Client: I have a 64-residue minibinder against the RES domain-containing protein from Nocardioides aurantiacus, and I want to understand what improves it. These are the two chains.
Target: MAQDLIGSGTVLESPEHGPQLCWAVMQSNPPQGRGPDITNWDWSKVTGHESVDGTTWGDLTVVGTYAAGALTLTRPPTREPLESLQRRPDGAPPLDRAGHRAWGTPSTAADQRRVTNDELQRIAREVFAVPGAVMSAPGFRCVDLLVAHDDGTLQRELDQRYQPGIVRVTSALQTY
Starting design: MRPKPKRPDPDSPDIGTVYLRYDGLPFVFYYDDDDDDDDDVVVHDDDLVAVFDRRTGRISLYDV

Here is the predicted structure of the unmutated complex.
Amino acid sequence: MAQDLIGSGTVLESPEHGPQLCWAVMQSNPPQGRGPDITNWDWSKVTGHESVDGTTWGDLTVVGTYAAGALTLTRPPTREPLESLQRRPDGAPPLDRAGHRAWGTPSTAADQRRVTNDELQRIAREVFAVPGAVMSAPGFRCVDLLVAHDDGTLQRELDQRYQPGIVRVTSALQTY
Amino acid sequence: MRPKPKRPDPDSPDIGTVYLRYDGLPFVFYYDDDDDDDDDVVVHDDDLVAVFDRRTGRISLYDV
């Protein structure tokens, strides 16, 4: 049973690729970026998007399932920012799951480890190779790794490989 | 006084190097130690600045 996920980004389609949800976006005109494909995207269902030179884009919040590096929508997209959707009208749990806020802060699990900055830098380089990696950085006694989505499997694998608390995995697509 | 040193040799990664995937390829950026914005992480190289908004998870890149 596939889990619905939610995320915000720039949905961008260009002559080079179909519609993709982009989290890292060059702020040019038109903007540029890459991300997971959205398999069932339909611009006719969206308002407020822009088109320049064959590129169409909009800042949107999407809900769907994520498999094999691609996103399939299960609900209509919305222009409401993710952070404004903390309280949903249908009584579902709050959406305030911005794990990205932990990025760059001291790790709560890193109290007794003696990991050097050189080791953190090496680990940041190594974990950047995982599928779906968006950004990795050495931080305060841990490495922060942003990926498209982790259901917990990647975090557990990295805890085994590097010790618990050394790599902090954050997902751009969060449980809805 | 001469200009500030250039960023470290890319074949010898520096402490604080951030890896960012944009347009399908990895980029190597460096932390700005002087960033004091609570909600943003700012990284840069010679030609680009990337701002990571920790509240939204969005990364905006700008030419400098």
How does the starting design sit?

Consultant: It grips the target along two of its edges. The first strand, around residues 18 to 22, pairs backbone to backbone with target residues Val134 and Ser136. The fifth strand, around 57 to 63, pairs in the same way with target Trp23, Val25 and Gln27. Greasy binder side chains (Val18, Leu20, Phe52, Ile59) cover target Met135, and Phe52 also reaches target Trp103. Charged groups work at the rim: binder Arg58 forms a salt bridge with target Asp59, and binder Asp39 one with target Arg101. All of this, contacts and outcomes alike, is computed; no experiment has checked it.

Client: The first round puts tyrosine in place of Arg54, in the loop between the fourth and fifth strands. Is that mutation harmful or helpful?

Consultant: Harmful, apparently, to predicted binding, so the starting design stays the reference. Arg54 pairs its backbone with target Arg101, while its side chain hydrogen-bonds to the backbone of target Arg101 and Trp103 and lies against Trp103. Tyrosine keeps none of that and only grazes target Asp96 and Ala102. The Asp39 salt bridge with target Arg101 disappears as well. A likely reason is that tyrosine lacks arginine's charge and its capacity for several hydrogen bonds at once.

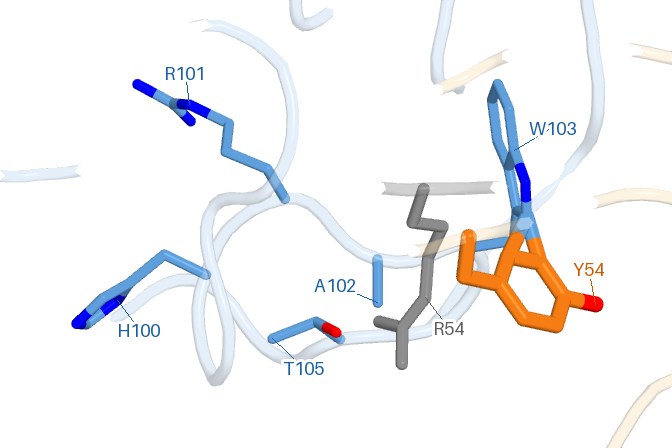
Tyrosine (orange) in place of binder Arg54 (gray), with target residues (blue) including His100, Arg101 and Trp103. The close-ups each come from a single predicted structure, whose polar contacts are dashed; the description keeps to bonds found in a majority of the models.

Client: Next is proline in place of Asp23, in the loop just after the first strand. How does that variant compare with the reference in its affinity for the target?

Consultant: It matches the reference closely in predicted affinity, and the reference is unchanged. Asp23 makes only a glancing contact with target Arg34, and proline makes no lasting contact at all. Arg54 loses its backbone pairing with target Arg101, yet the ranking hardly moves. Presumably so light a contact has little to give up, even between opposite charges.

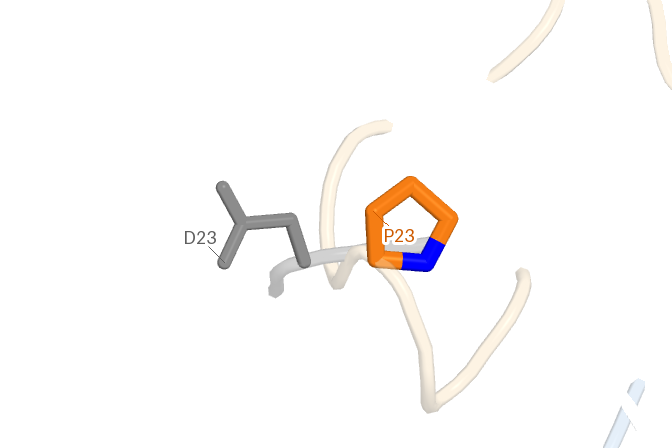
Proline in place of binder Asp23, with the old binder laid onto the new pose and no target residue close enough to be drawn.

Client: Back to the loop at position 54, this time with asparagine in place of Arg54. Would you label it gain, loss or neutral?

Consultant: Loss, as far as predicted binding goes, and the reference stands. Arginine's hydrogen bonds to the backbone of target Arg101 and Trp103 vanish, along with its contact with the Trp103 ring. Asparagine rests on target Ala102 instead. Asp39 and Arg55 also let go of target Arg101, while Ser60 picks up a hydrogen bond to target Gln27. Asparagine is polar but short and uncharged, so polarity alone probably doesn't replace arginine here.

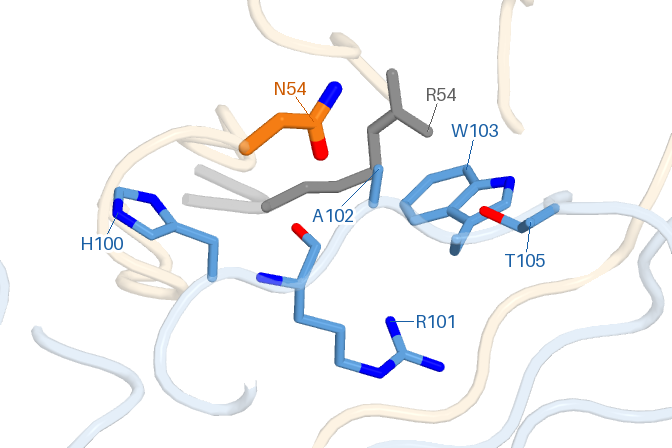
Asparagine in place of binder Arg54, with target residues including Arg101, Ala102 and Trp103.

Client: The following round puts isoleucine in place of Leu61, on the fifth strand. Helpful or harmful?

Consultant: Helpful, apparently: predicted binding improves, and this variant becomes the new reference. The residue's own contacts read the same before and after. Either side chain lies against target Ala24, Val25 and Met26, and the backbone pairs with Val25 and Gln27. Elsewhere, Tyr31 gains a hydrogen bond to the backbone of target Pro138, and Arg55 a salt bridge with target Glu83. Isoleucine branches next to the backbone, a shape that suits strands, which may be the reason; the local contacts don't settle it.

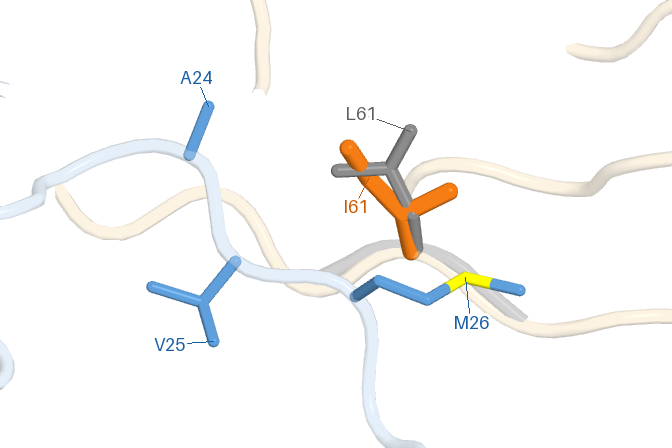
Isoleucine in place of binder Leu61, beside target Ala24, Val25 and Met26.

Client: With Ile61 in the reference, the next mutation is alanine in place of Arg21, on the first strand. How does its affinity compare?

Consultant: It falls short of the reference in predicted affinity, so Arg21 stays. The arginine lies along target Phe128 and hydrogen-bonds through its side chain to the backbone of target Ala133. Alanine keeps only the backbone pairing with target Val134. Tyr31 also loses its contacts with target Ala137 and Pro138. The simplest inference is that alanine is too small and too plain to replace arginine's reach and hydrogen bonding.

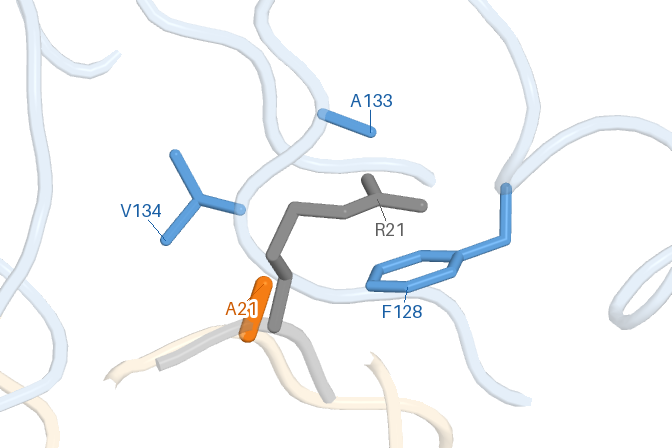
Alanine in place of binder Arg21, with target Phe128, Ala133 and Val134.

Client: Now isoleucine in place of Val41, on the third strand. Gain, loss or neutral?

Consultant: Neutral, by the prediction, and the reference carries on unchanged. Valine just reaches target Trp103, and isoleucine settles against it more firmly. Against that, Arg55 loses its salt bridge with target Glu83, and Arg58 its contact with the side chain of target Asp59. The extra greasy contact may simply be offset by those losses.

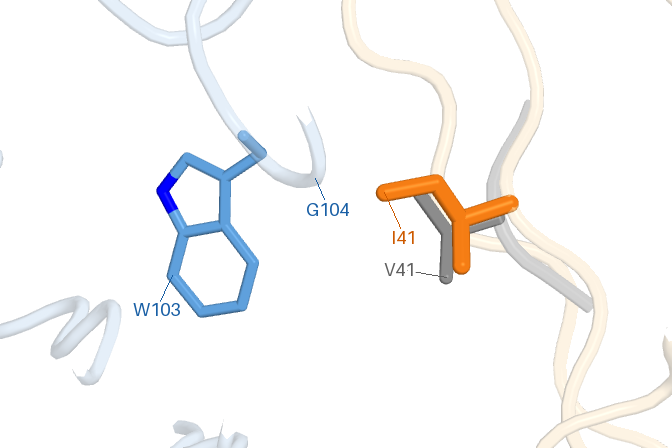
Isoleucine in place of binder Val41, near target Trp103 and Gly104.

Client: What about arginine in place of Gly16, in the loop leading into the first strand? Is it harmful or helpful?

Consultant: Harmful, apparently, in predicted binding, so glycine is kept. Gly16 sits lightly beside target Gln121 and Pro138. Arginine leans on Pro138, but Phe52 loses its contact with target Leu146 and Arg58 its contact with Asp59. Proline offers a positive charge no partner, so the long side chain probably brings bulk without much return.

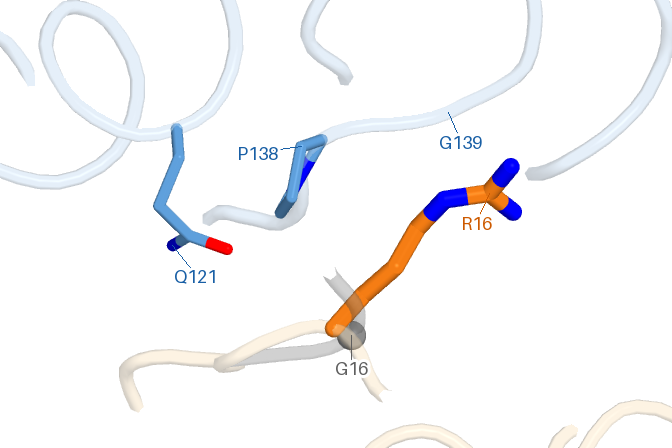
Arginine in place of binder Gly16, with target Gln121, Pro138 and Gly139.

Client: Then alanine in place of Val18, on the first strand. How does it compare with the reference?

Consultant: It falls short of the reference in predicted affinity, and Val18 remains. Valine covers both target Met135 and Ala137, whereas alanine reaches only Ala137. Phe52 also comes away from Met135. Alanine's smaller greasy surface likely leaves that methionine less well covered.

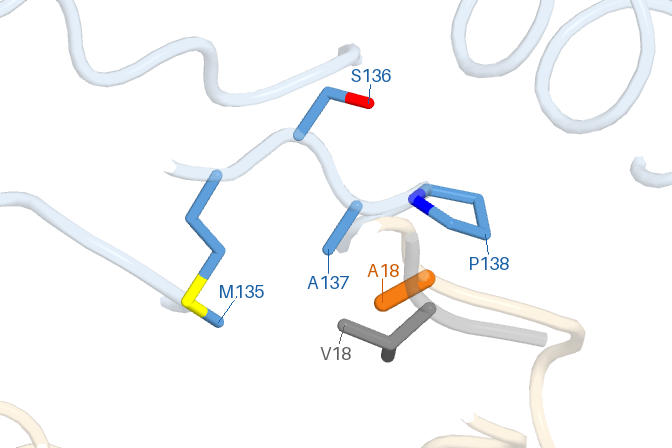
Alanine in place of binder Val18, with target residues including Met135 and Ala137.

Client: Two positions along the same strand, phenylalanine in place of Leu20. Gain, loss or neutral?

Consultant: Loss, on the predicted ranking, so leucine stays. Both side chains lie against target Met135, so the direct contact survives. The neighbors suffer: Tyr31 leaves target Ala137, Phe52 leaves Leu146 and Ile61 leaves Ala24. Phenylalanine is bulkier, and it may be crowding residues that already fit.

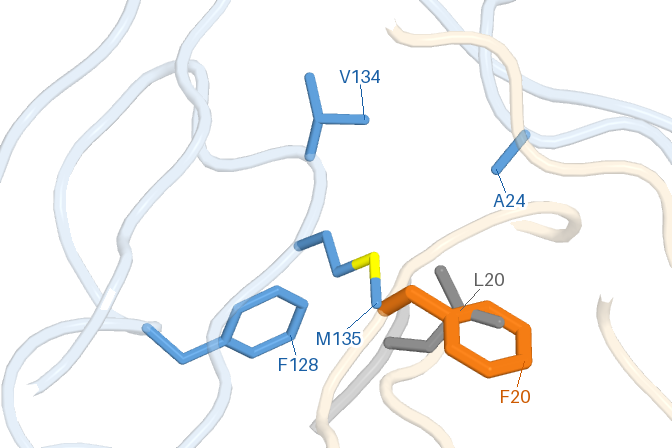
Phenylalanine in place of binder Leu20, with target residues including Ala24, Phe128 and Met135.

Client: The next round puts glutamine in place of Ile59, in the middle of the fifth strand. Harmful or helpful?

Consultant: Harmful, apparently, and by a large margin in the predictions. The reference keeps Ile59, which covers target Ala24 and Met135 while its backbone pairs with Trp23 and Val25. With glutamine, the model no longer settles on a trustworthy placement of the binder, so there are no new contacts worth reading. The probable cause is a polar amide placed where the target presents a greasy surface.

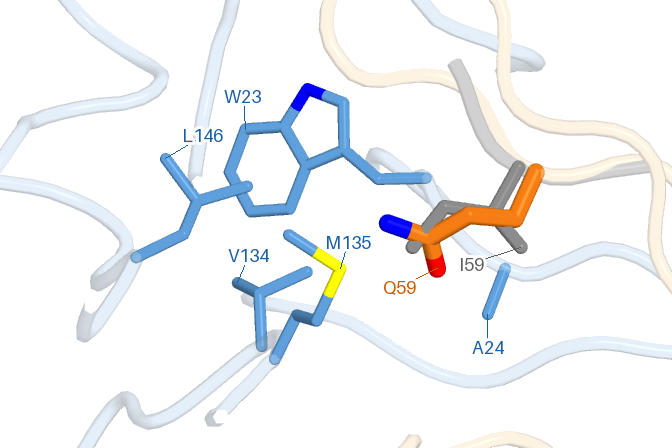
Glutamine in place of binder Ile59, with target residues including Trp23, Ala24 and Met135.

Client: Out in the loop near the start of the chain, valine in place of Asp9. How does that variant compare?

Consultant: It falls short of the reference in predicted affinity, so the aspartate is retained. Asp9 has only a slight contact with target Asn117, and valine has no stable one. Farther off, the Arg55 salt bridge with target Glu83 is lost, as are the contacts of Tyr31 with Ala137 and Arg58 with Asp59. Losing a charged group beside a polar asparagine may matter a little, but the local contact is too slight to explain the result.

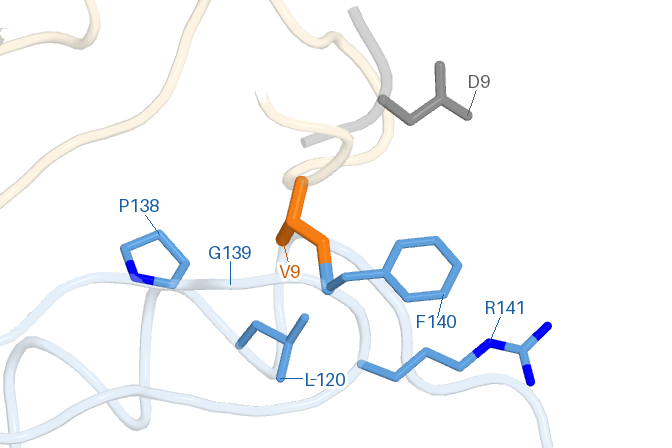
Valine in place of binder Asp9, with the old binder laid onto the new pose and target residues including Leu120, Pro138 and Phe140.

Client: Now leucine in place of Val43, on the third strand. Gain, loss or neutral?

Consultant: Gain, in predicted binding, and the reference now carries Leu43 as well as Ile61. Val43 has no steady contact with the target, and leucine only just meets target Met135. Tyr19 gains a hydrogen bond to target Gln121, and Asp23 moves up against Gly33. Leucine's extra greasy bulk near Met135 may help, though so small a contact hardly accounts for the improvement.

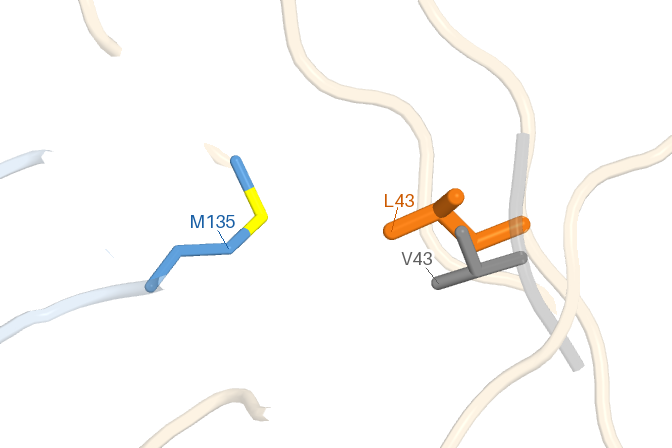
Leucine in place of binder Val43, near target Met135.

Client: Against that new reference, leucine in place of Gly57, where the fifth strand begins. Is it harmful or helpful?

Consultant: Harmful, apparently, in the predictions, and Gly57 stays. Glycine's backbone hydrogen-bonds to target His100. Leucine gives that up but gains contact with target His100, Leu146 and Thr170. Tyr19 also drops its hydrogen bond to target Gln121, although Asp39 regains its salt bridge with Arg101. More contact doesn't mean better binding here; a side chain where there was none may be pushing the strand off its best position.

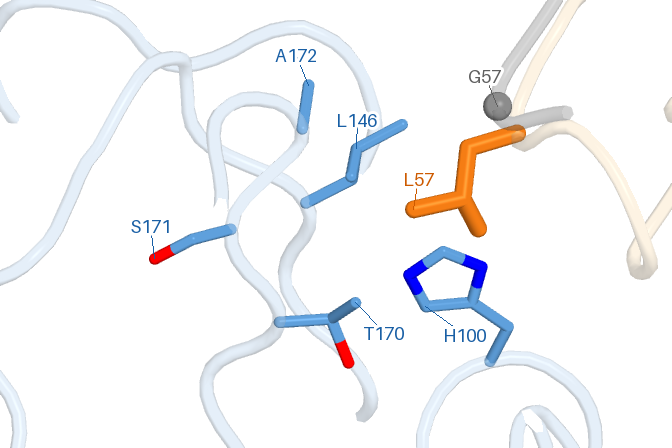
Leucine in place of binder Gly57, with target residues including His100, Leu146 and Thr170.

Client: Position 59 again, with valine in place of Ile59 this time. How does it compare with the reference?

Consultant: It falls short of the reference in predicted affinity, so isoleucine holds its place. The listed contacts are the same for both: target Ala24 and Met135 against the side chain, Trp23 and Val25 along the backbone. Asp23 does lose its salt bridge with target Arg34. Valine is one carbon smaller, so it may fill the greasy site less completely, but the contacts don't show this directly.

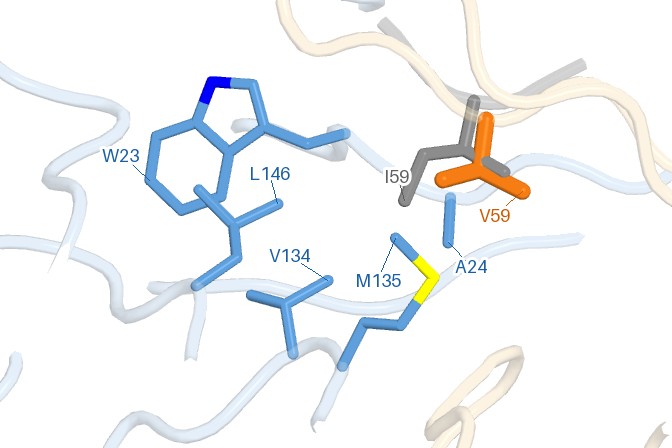
Valine in place of binder Ile59, with target residues including Trp23, Ala24 and Met135.

Client: Alanine in place of Val18 returns, now with Leu43 in the background. Gain, loss or neutral?

Consultant: Loss again, as predicted, and Val18 is kept. Valine's contact with target Met135 goes, and alanine only skims Ser136 and Ala137. Asp39 and Arg54 both gain interactions with target Arg101, yet the ranking still drops. The same inference holds in both backgrounds: alanine offers too little greasy surface.

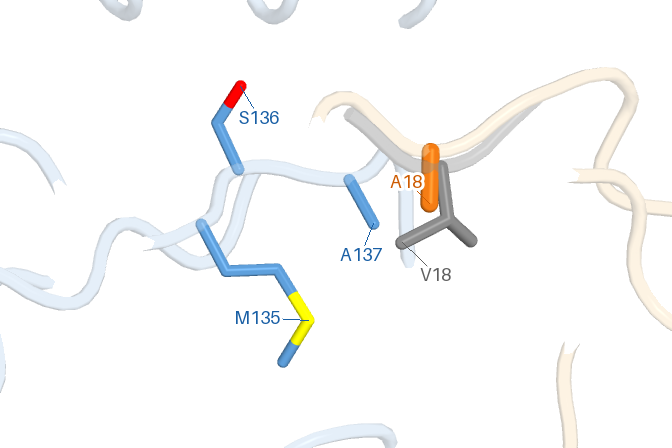
Alanine in place of binder Val18 in the Leu43 background, with target Met135, Ser136 and Ala137.

Client: On the fourth strand, lysine in place of Phe52. Harmful or helpful?

Consultant: Harmful, apparently, and the predicted drop is large; the reference keeps Phe52. The phenylalanine ring lies against target Trp103, Met135 and Leu146. Lysine manages only faint contact with His100, Trp103 and Met135. Tyr19 and Asp23 lose their polar links to target Gln121 and Arg34 too. A positive charge is a poor substitute for an aromatic ring on such a greasy patch.

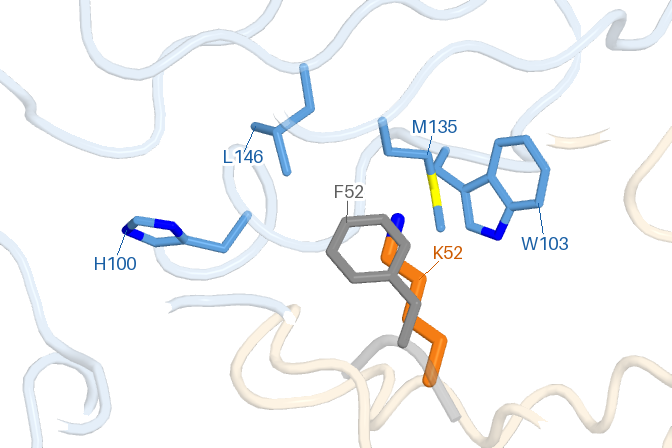
Lysine in place of binder Phe52, with target residues including Trp103, Met135 and Leu146.

Client: And tryptophan in place of Tyr62, near the end of the fifth strand. How does its affinity compare?

Consultant: It matches the reference closely in predicted affinity, so Tyr62 stays. Either ring lies against target Gln27, and Thr17 gains a hydrogen bond to target Gln121. Both side chains are large and aromatic, which probably explains why so little changes.

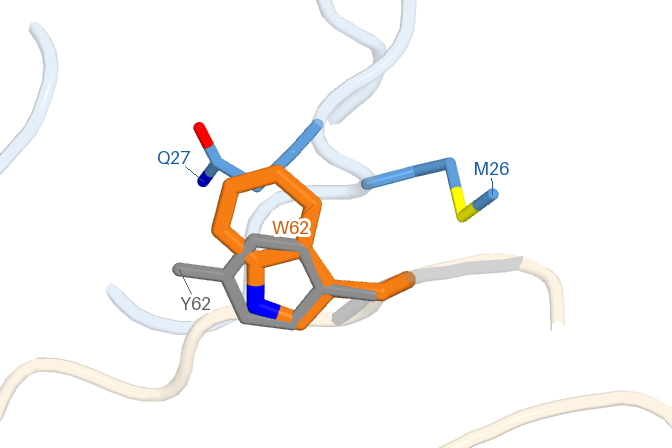
Tryptophan in place of binder Tyr62, with target Met26 and Gln27.

Client: Which design stands as the best overall, and how far has it come?

Consultant: The one carrying isoleucine at 61 and leucine at 43, two mutations from the start. It is predicted to bind far better than the starting design.
Final design: MRPKPKRPDPDSPDIGTVYLRYDGLPFVFYYDDDDDDDDDVVLHDDDLVAVFDRRTGRISIYDV

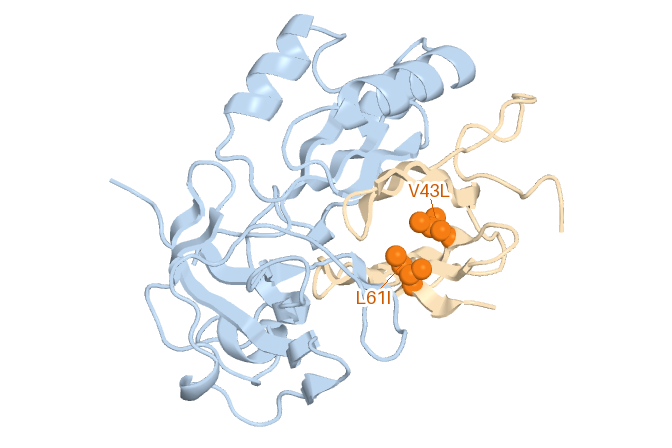
The whole final complex, target in pale blue and binder in pale orange, with the side chains that differ from the start, Ile61 and Leu43, as orange spheres.

Client: What does this target want from a binder, then?

Consultant: The predictions favor a greasy center held between two paired strands. Target Ala24, Trp103, Met135 and Leu146 call for well-fitted, nonpolar side chains. Position 59 favors isoleucine: valine ranks lower and glutamine far lower. Position 52 favors phenylalanine over lysine by a wide margin. Position 18 favors valine over alanine in both backgrounds, and position 20 leucine over the bulkier phenylalanine. Isoleucine at 61 and leucine at 43 are the two predicted improvements, though their contacts only partly explain why.

Around that center, arginine earns its place where it can reach the target's backbone. Arg54 is favored over both tyrosine and asparagine, and Arg21 over alanine. Arg58, beside target Asp59, and Arg55, beside Glu83, make sensible charge pairs, but neither has been varied.

The predictions advise against polar or charged groups in the greasy center, trimming Val18 or Ile59, and adding side chains at Gly16 or Gly57. Asp9 is also better left alone, for reasons that remain unclear. Positions 23, 41 and 62 tolerate the single change tried at each, so they look like freer ground. Asp14 sits near target Asp118, a pairing of like charges that remains untested.